# Minibinder substitutions against TdcF

The target was the bacterial reactive intermediate deaminase TdcF.

Target sequence: MKREVVRVEPISTWLERWKAPASVVTCAGNMVFVSGLPPFDPATGEIAAGASIERQSELVMEQLKLCLVTAGASLDSVMKCNVFCTSAKHFATFNAVYARYFPKDPPTRIFVCIPEWTGPFDVEIDCIAMV

Starting binder sequence: SAYMAYIKEARKLAQLIAKMFALLRDTIRFLRKNGGSKENIAYLEQQTKELKAIWDRVIEQKDEAKRATPEQLKELRAELQKDFAELKALAAAQ

Structure prediction before any mutation:
């Protein structure tokens, strides 16, 4: 099966401006892979540095949803999420937002705190889904 | 498979719709920042609503496709072509 790249605007353009060497979505067969993305502010296309954890969580979850739907998947076809954050103190706030998107039969998940971070934001999520 | 052929076509349409949403959003923002008329902004907001209707229909069609026979998938692909034509007409109105 050939790997295909799926562009998801405006996120693909924002990621390219940030010069990250990553595709937003790749697909092979019925599998869909969604990149971990910084929380972009939709009004500016900039990373939402300094936004509340709740707002950053909402942004990354909305970006995940848009990527999934564009690829022909949906939140209910997600098999696995990987969640990364800057501090364990964000766990409760992130989970409250996250549960709104997976209210029933959530996918498998890992939630990890990272001691070193690549940009000015606190939350990142990627996922694997099926069509 | 017939299902995967449908999904690949739906992906192309969804990518174009997402791009057009981004264009409309940027144009509305530009007009608001630069004193664009309220009539022009309202027109673009109405086009955004029409674009959302296409988007929602594609999502509904995708859910239907999961359970579709090969014959039903032919009809859903024809519906996608109508959606492509509607998108092109919407883009040309700009």
């Amino acid at each position: 099966m050939k790997r295909e790249v799926v562009r998801v605007e405006p996120i693909s353009t924002w990621l390219e401006r940030w010069k990250a060497p990553a595709s937003v979505v790749t697909c092979a067969g019925n599998m869909v892979f969604v990149s971990g993305l910084p929380p972009f502010d939709p009004a500016t296309g900039e990373i939402a540095a300094g936004a509340s954890i709740e707002r950053q969580s909402e942004l990354v979850m909305e970006q995940l949803k848009l990527c999934l739907v564009t690829a022909g998947a949906s939140l209910d076809s997600v098999m696995k999420c990987n969640v990364f954050c800057t501090s364990a103190k964000h766990f409760a706030t992130f989970n409250a937002v996250y549960a709104r998107y997976f209210p029933k039969d959530p996918p498998t998940r890992i939630f990890v705190c990272i001691p070193e971070w690549t940009g000015p934001f606190d939350v990142e999520i990627d996922c694997i889904a099926m069509v | 498979s017939a299902y995967m052929a449908y999904i690949k076509e739906a992906r192309k349409l969804a990518q174009l719709i997402a791009k057009m949403f981004a264009l409309l959003r940027d144009t509305i923002r530009f007009l608001r920042k630069n004193g664009g008329s309220k009539e022009n902004i309202a027109y673009l907001e109405q086009q955004t609503k029409e674009l959302k209707a296409i988007w929602d229909r594609v999502i509904e069609q995708k859910d239907e496709a999961k359970r579709a026979t090969p014959e039903q998938l032919k009809e859903l692909r024809a519906e996608l072509q109508k959606d492509f034509a509607e998108l092109k007409a919407l883009a040309a109105a700009q």

All structures and binding outcomes described here were predicted computationally, and none was measured.

## 1. K62N

The first variant carried K62N and was predicted to bind the target more tightly than the starting design. On binder helix 2, K62 had rested against target G72 and hydrogen-bonded to the backbone of target A73. The shorter, neutral N62 only grazed target V69 and G72, and binder R29 lost its hydrogen bond to the backbone of target P42. These contacts did not explain the gain. The variant became the template, the best design so far and the basis for further substitutions.

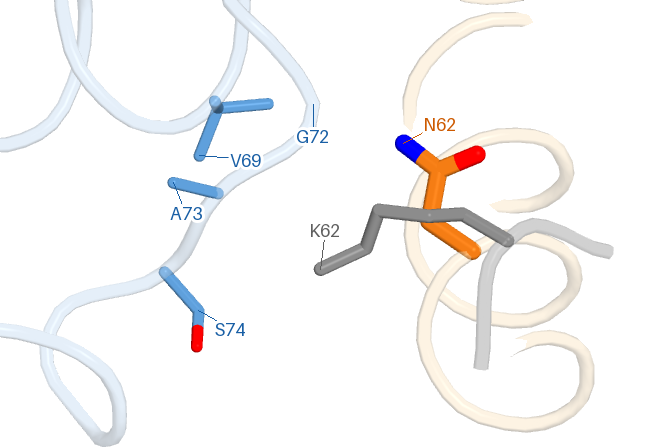
K62N, with the old side chain in gray, the new one in orange and target V69, G72, A73 and S74 in blue. The close-ups each come from a single predicted structure, whose polar contacts are dashed; the discussion ignores those that don't recur across predictions.

## 2. Q15Y, R29M, W55I, N62K

With Q15Y, R29M, W55I and N62K in place, predicted engagement was far worse than the template's. Binder Q15 had contacted target V6 and T70 and hydrogen-bonded to the backbone of target R7, while binder R29 had bonded to the backbone of target A43. Binder W55 had covered target L66 and V69, and N62K reversed the earlier gain. The variant could not be placed reliably on the target, and no single substitution could be blamed.

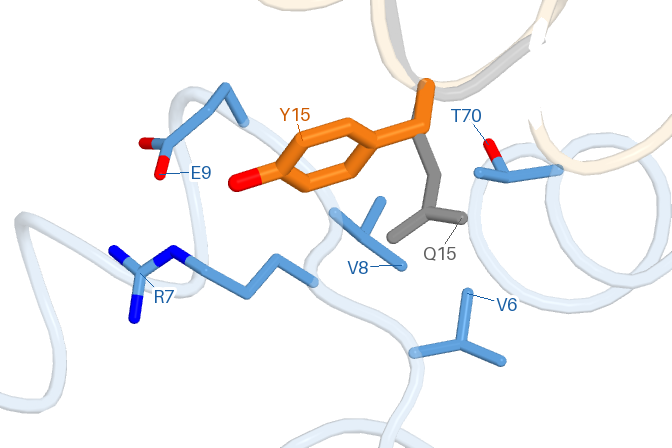
Q15Y overlaid on the template's pose, near target V6, R7 and T70.

## 3. R11F

The predicted affinity with R11F trailed far behind the template's. On binder helix 1, R11 had lain against target C27 and A71 and hydrogen-bonded to the A71 backbone. Phenylalanine offers nonpolar surface but no side-chain hydrogen-bond donor, which may be why no dependable complex emerged. The template kept R11.

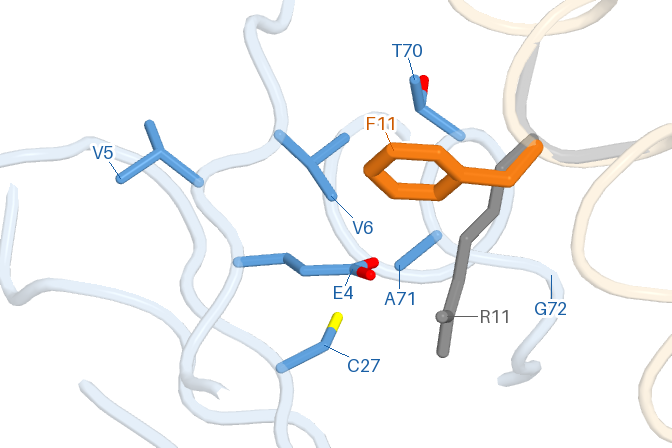
R11F overlaid on the template's pose, near target V6, C27 and A71.

## 4. I7P, K8A, R29V, K66E

Modelled engagement by the I7P, K8A, R29V and K66E variant waned sharply, leaving its position uncertain. Binder I7 had contacted target V131, and binder K8 had brushed target E4. Binder R29 and K66 had hydrogen-bonded to the target's A43 backbone and S74, respectively. Proline could have distorted helix 1, and glutamate reversed the charge at position 66, but these effects were not separated. The template was retained.

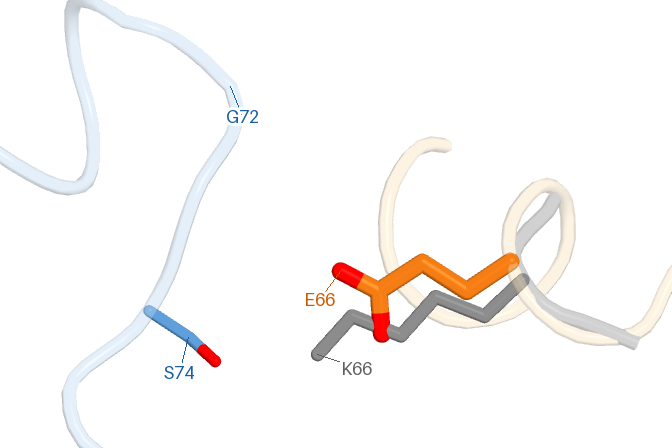
K66E overlaid on the template's pose, beside target G72 and S74.

## 5. I7Y, A14T, K19F, A22L

When I7Y, A14T, K19F and A22L were put into the binder, predicted affinity fell steeply. The original helix 1 residues had met target V131, T70, E9 and P10, respectively. Every replacement was bulkier, so crowding along this helix face was plausible, although there was no trustworthy structure to confirm it. None was carried forward.

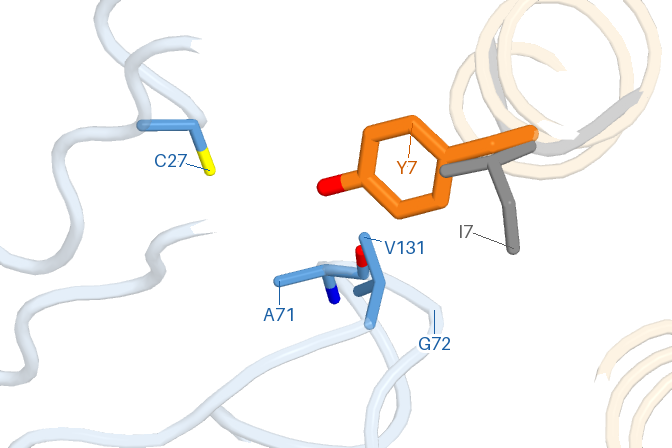
I7Y overlaid on the template's pose, near target C27, A71 and V131.

## 6. M4F, R29S, I59Y, N62Y

This variant combined M4F, R29S, I59Y and N62Y and was predicted to bind about as tightly as the template. Binder F4 contacted target G29 and N30, whereas M4 had contacted target N30 and V131. Binder Y59 kept the contact with target V69 and added target S74. Binder Y62 settled against target V69 and G72 and hydrogen-bonded to the V69 backbone.

Meanwhile, binder S29 lost the bond to target A43, and binder K66 lost its bond to target S74. Gains and losses may have cancelled, and the template stayed unchanged.

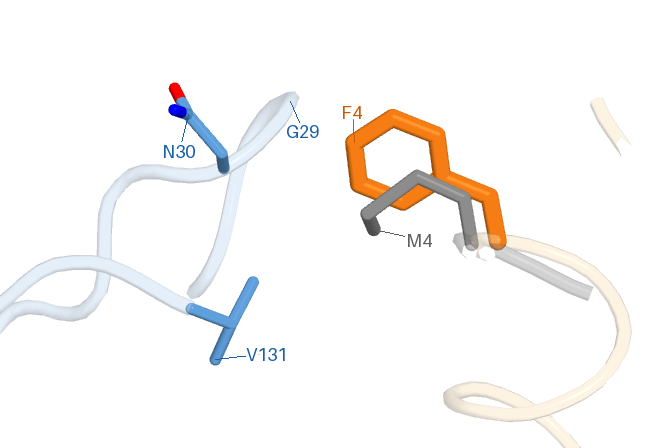
M4F beside target G29, N30 and V131.

## 7. R11E

With R11E in place, the target was predicted to be engaged far less well than by the template, and no reliable arrangement was found. Binder R11 had hydrogen-bonded to the backbone of target A71, presumably to its carbonyl oxygen. A shorter, negatively charged glutamate would be ill suited to that role. The substitution was dropped.

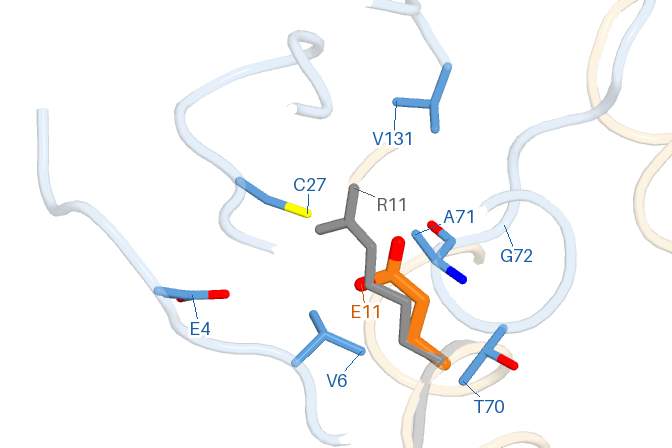
R11E overlaid on the template's pose, near target E4, C27 and A71.

## 8. R11A

The computed affinity with R11A was also far below the template's, and the binding geometry was unresolved. Alanine is small and favors helices, so a clash was an unlikely cause. Together with R11F and R11E, this suggested that the binder relied on arginine's long reach and hydrogen bonding at target C27 and A71. R11 again stayed.

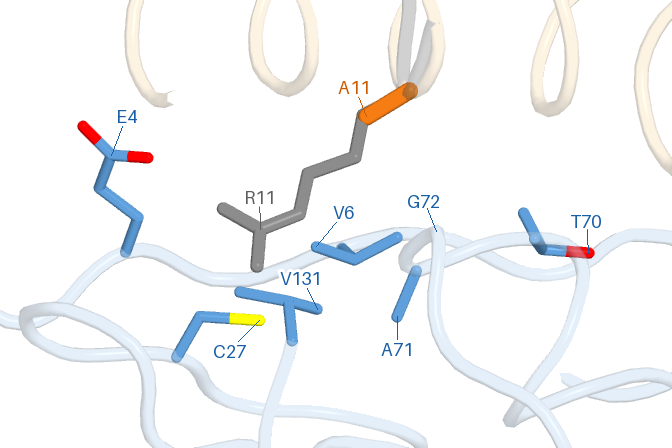
R11A overlaid on the template's pose, near target C27, A71 and G72.

## 9. I7S

Predicted engagement by the I7S variant weakened greatly. On binder helix 1, I7 had made a hydrophobic contact with target V131, whereas the serine variant had no well-defined placement. A small polar side chain probably left that nonpolar patch poorly covered. The template kept I7.

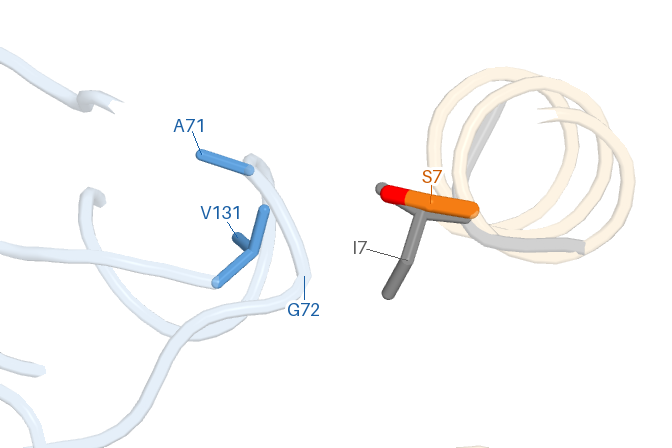
I7S overlaid on the template's pose, near target A71, G72 and V131.

## 10. W55I

When W55I was introduced alone, predicted affinity dropped far below the template's. On binder helix 2, W55 had lain across L66 and V69 of a target helix, and without it the binder could not be positioned with confidence. Isoleucine is also hydrophobic, so the size and flat shape of the indole ring probably mattered. This discarded substitution could by itself have accounted for the loss in variant 2.

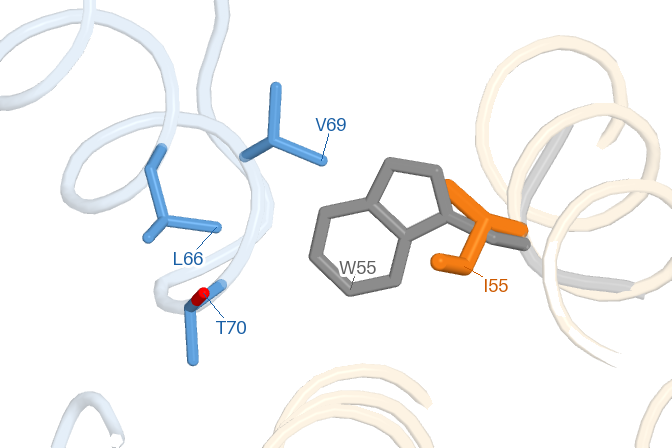
W55I overlaid on the template's pose, beside target L66, V69 and T70.

## 11. M4V, R11L, A14R, R25V

The variant bearing M4V, R11L, A14R and R25V was predicted to be a far looser binder than the template, with no credible bound structure. Binder M4 had contacted target N30 and V131, binder A14 target T70, and binder R25 target W14. Losing binder R11 at target C27 and A71 was a likely cause, given the single substitutions there, although arginine at position 14 might also have crowded the interface. The template was retained.

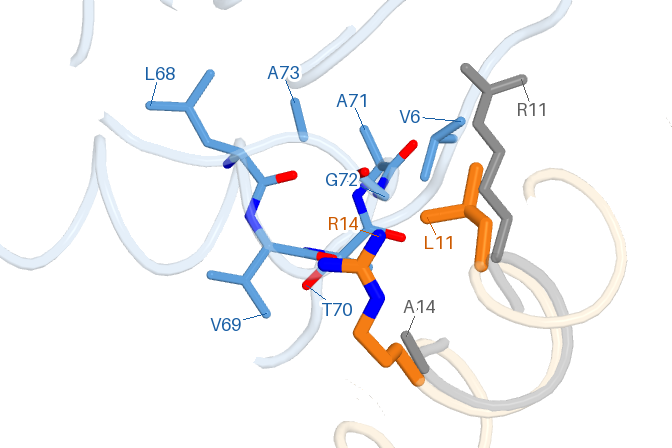
R11L and A14R overlaid on the template's pose, near target V6, T70 and A71.

## 12. Y3K, K8R, I59V, N62S

With Y3K, K8R, I59V and N62S in place, modelled engagement was far poorer than the template's. Y3K removed an aromatic ring from beside target V131, while K8R preserved the charge near target E4. I59V and N62S shortened two side chains facing target V69. Reduced packing may have contributed, but the complex was too uncertain to show new contacts, and the set was not kept.

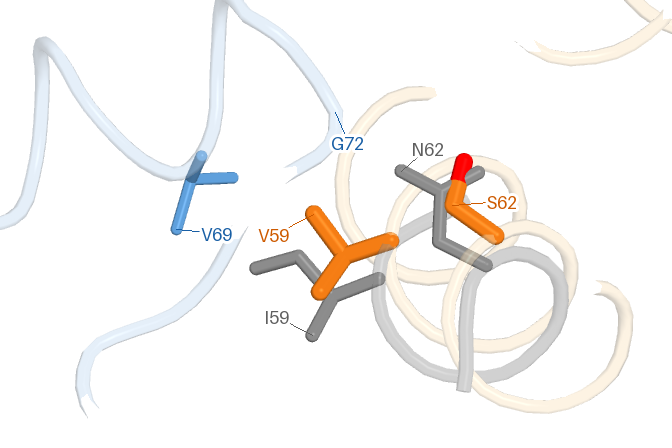
I59V and N62S beside target V69 and G72.

## 13. I7A, Q15M, A22R, I59V

The affinity expected from I7A, Q15M, A22R and I59V fell far short of the template's, and no dependable binding mode emerged. I7A and I59V trimmed side chains that had met target V131 and V69. Q15M removed the amide that had bonded to target R7, and A22R put a long, charged residue where alanine had met target P10. The I7S result made I7A a suspect, though it was not tested alone. The template stood.

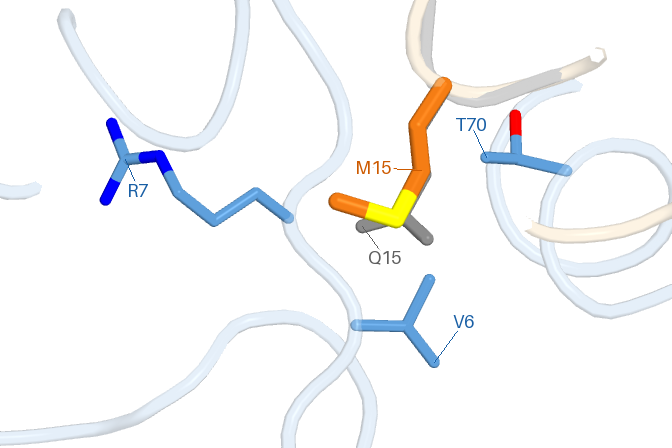
Q15M overlaid on the template's pose, near target V6, R7 and T70.

## 14. Y3L

Predicted engagement by the Y3L variant waned relative to the template. Near the start of binder helix 1, Y3 had leaned on target V131, whereas L3 made no lasting contact, probably because leucine lacked the ring's reach. Binder K66 also traded its hydrogen bond with target S74 for one with the backbone of target G72. Y3 was retained.

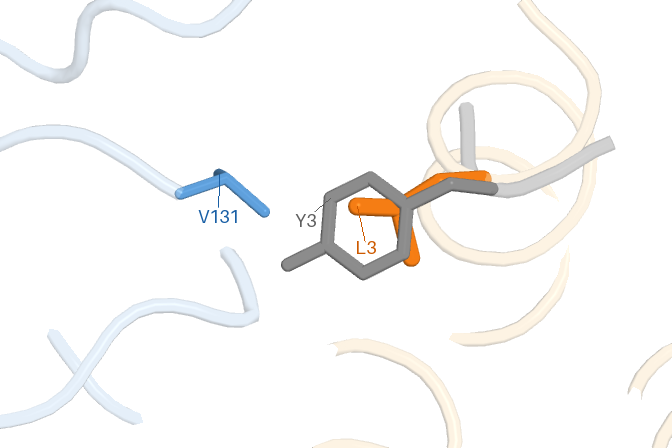
Y3L beside target V131.

## 15. R29Q

When R29Q was put into the binder, predicted affinity held at about the template's level. On helix 1, R29 had hydrogen-bonded to the backbone of target A43, while Q29 only skimmed target P42 and A43. Elsewhere, binder K8 gained a salt bridge with target E4. Either the lost bond mattered little or the new bridge offset it. The template did not change.

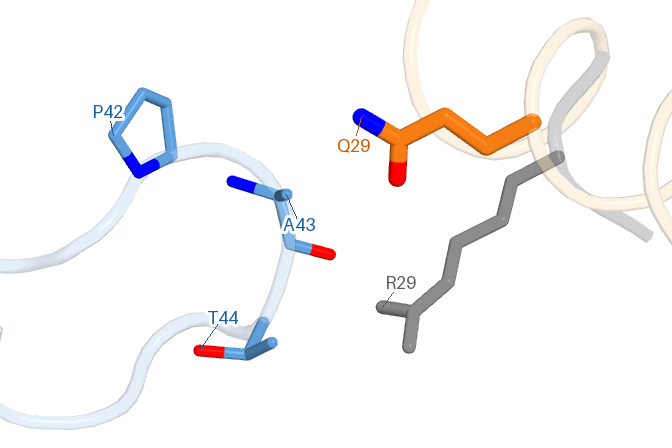
R29Q beside target P42, A43 and T44.

## 16. A18N, A22V, R29Q, L76I

This variant combined A18N, A22V, R29Q and L76I and was predicted to bind more tightly than the template. On binder helix 1, A18 had scarcely reached target E9, whereas N18 lay against it and hydrogen-bonded to target T70. Binder V22 kept alanine's contact with target P10 and added target E9. Binder Q29 only brushed target A43, and position 76 on helix 3 made no persistent target contact before or after.

Salt bridges formed from binder K8 to target E4 and from binder K66 to target D76. Binder D63 also came near the like-charged target D76, and binder K19 lost contact with target E9. Because R29Q alone had been neutral, positions 18 and 22 were plausible sources of the gain, but neither was isolated. All four substitutions entered the new template.

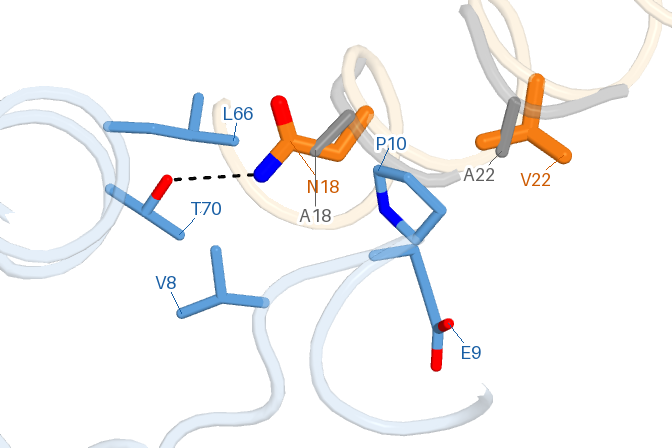
A18N and A22V near target E9, P10 and T70.

## 17. N18V

With N18V in place, predicted engagement was worse than the new template's. Binder V18 still contacted target E9 but lost the hydrogen bond to target T70, while binder K19 regained contact with target E9. Valine is similar in size to asparagine but nonpolar, so the result suggested that the amide's hydrogen bond was useful. N18 stayed.

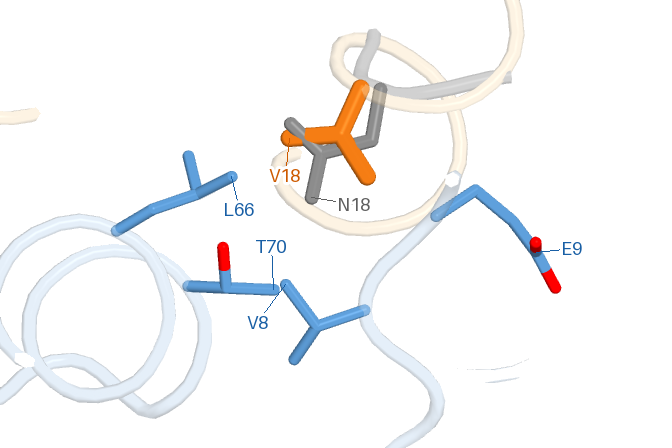
N18V near target V8, E9, L66 and T70.

## 18. M4G

The predicted affinity with M4G trailed the template's. Binder M4 had rested on target N30 and V131, whereas G4 made no stable contact. Binder I7 also lost target V131, binder K66 lost its bond to target S74, and binder D63 was no longer close to target D76. Glycine has no side chain and favors helices poorly, so it may have loosened the start of helix 1. M4 was kept.

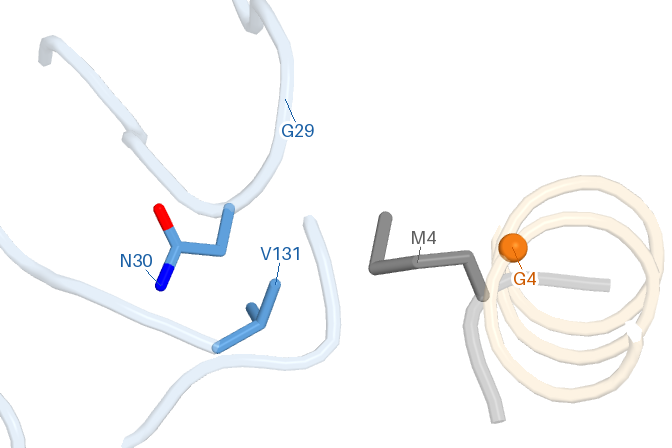
M4G beside target G29, N30 and V131.

## Final design and the target's preferences

The best design by prediction was variant 16, which differed from the start by A18N, A22V, R29Q, K62N and L76I and had a confidently modelled interface.

Final binder sequence: SAYMAYIKEARKLAQLINKMFVLLRDTIQFLRKNGGSKENIAYLEQQTKELKAIWDRVIEQNDEAKRATPEQLKEIRAELQKDFAELKALAAAQ

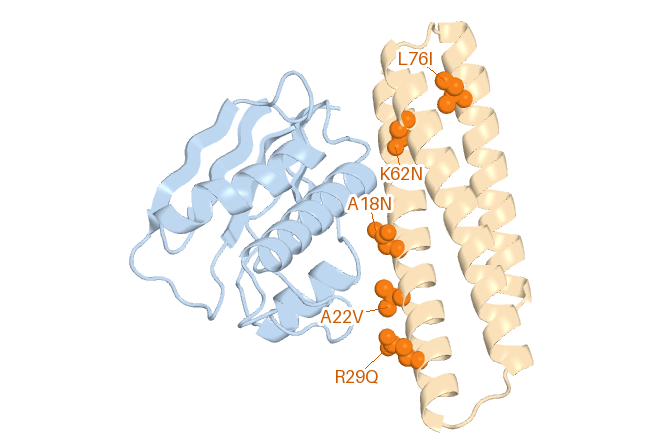
The final complex, with the target in pale blue, the binder in pale orange and side chains that differ from the start as orange spheres.

The predictions most strongly favored keeping three binder residues: arginine at 11 for target C27 and the A71 backbone, hydrophobic isoleucine at 7 for target V131, and broad, aromatic tryptophan at 55 for target L66 and V69. They also favored tyrosine at 3 and a substantial nonpolar side chain at 4 around target N30 and V131, and a hydrogen-bonding asparagine at 18 for target T70. Asparagine was preferred to lysine at 62 for reasons that remained unclear.

Binder A14, Q15, V22, R25 and I59 and the salt bridges from K8 and K66 completed the favorable contacts, but none was tested alone. Position 29 tolerated change. The predictions argued against replacing R11, making position 7 small and polar, shrinking Y3, M4 or W55, and exchanging the amide of N18 for a nonpolar group.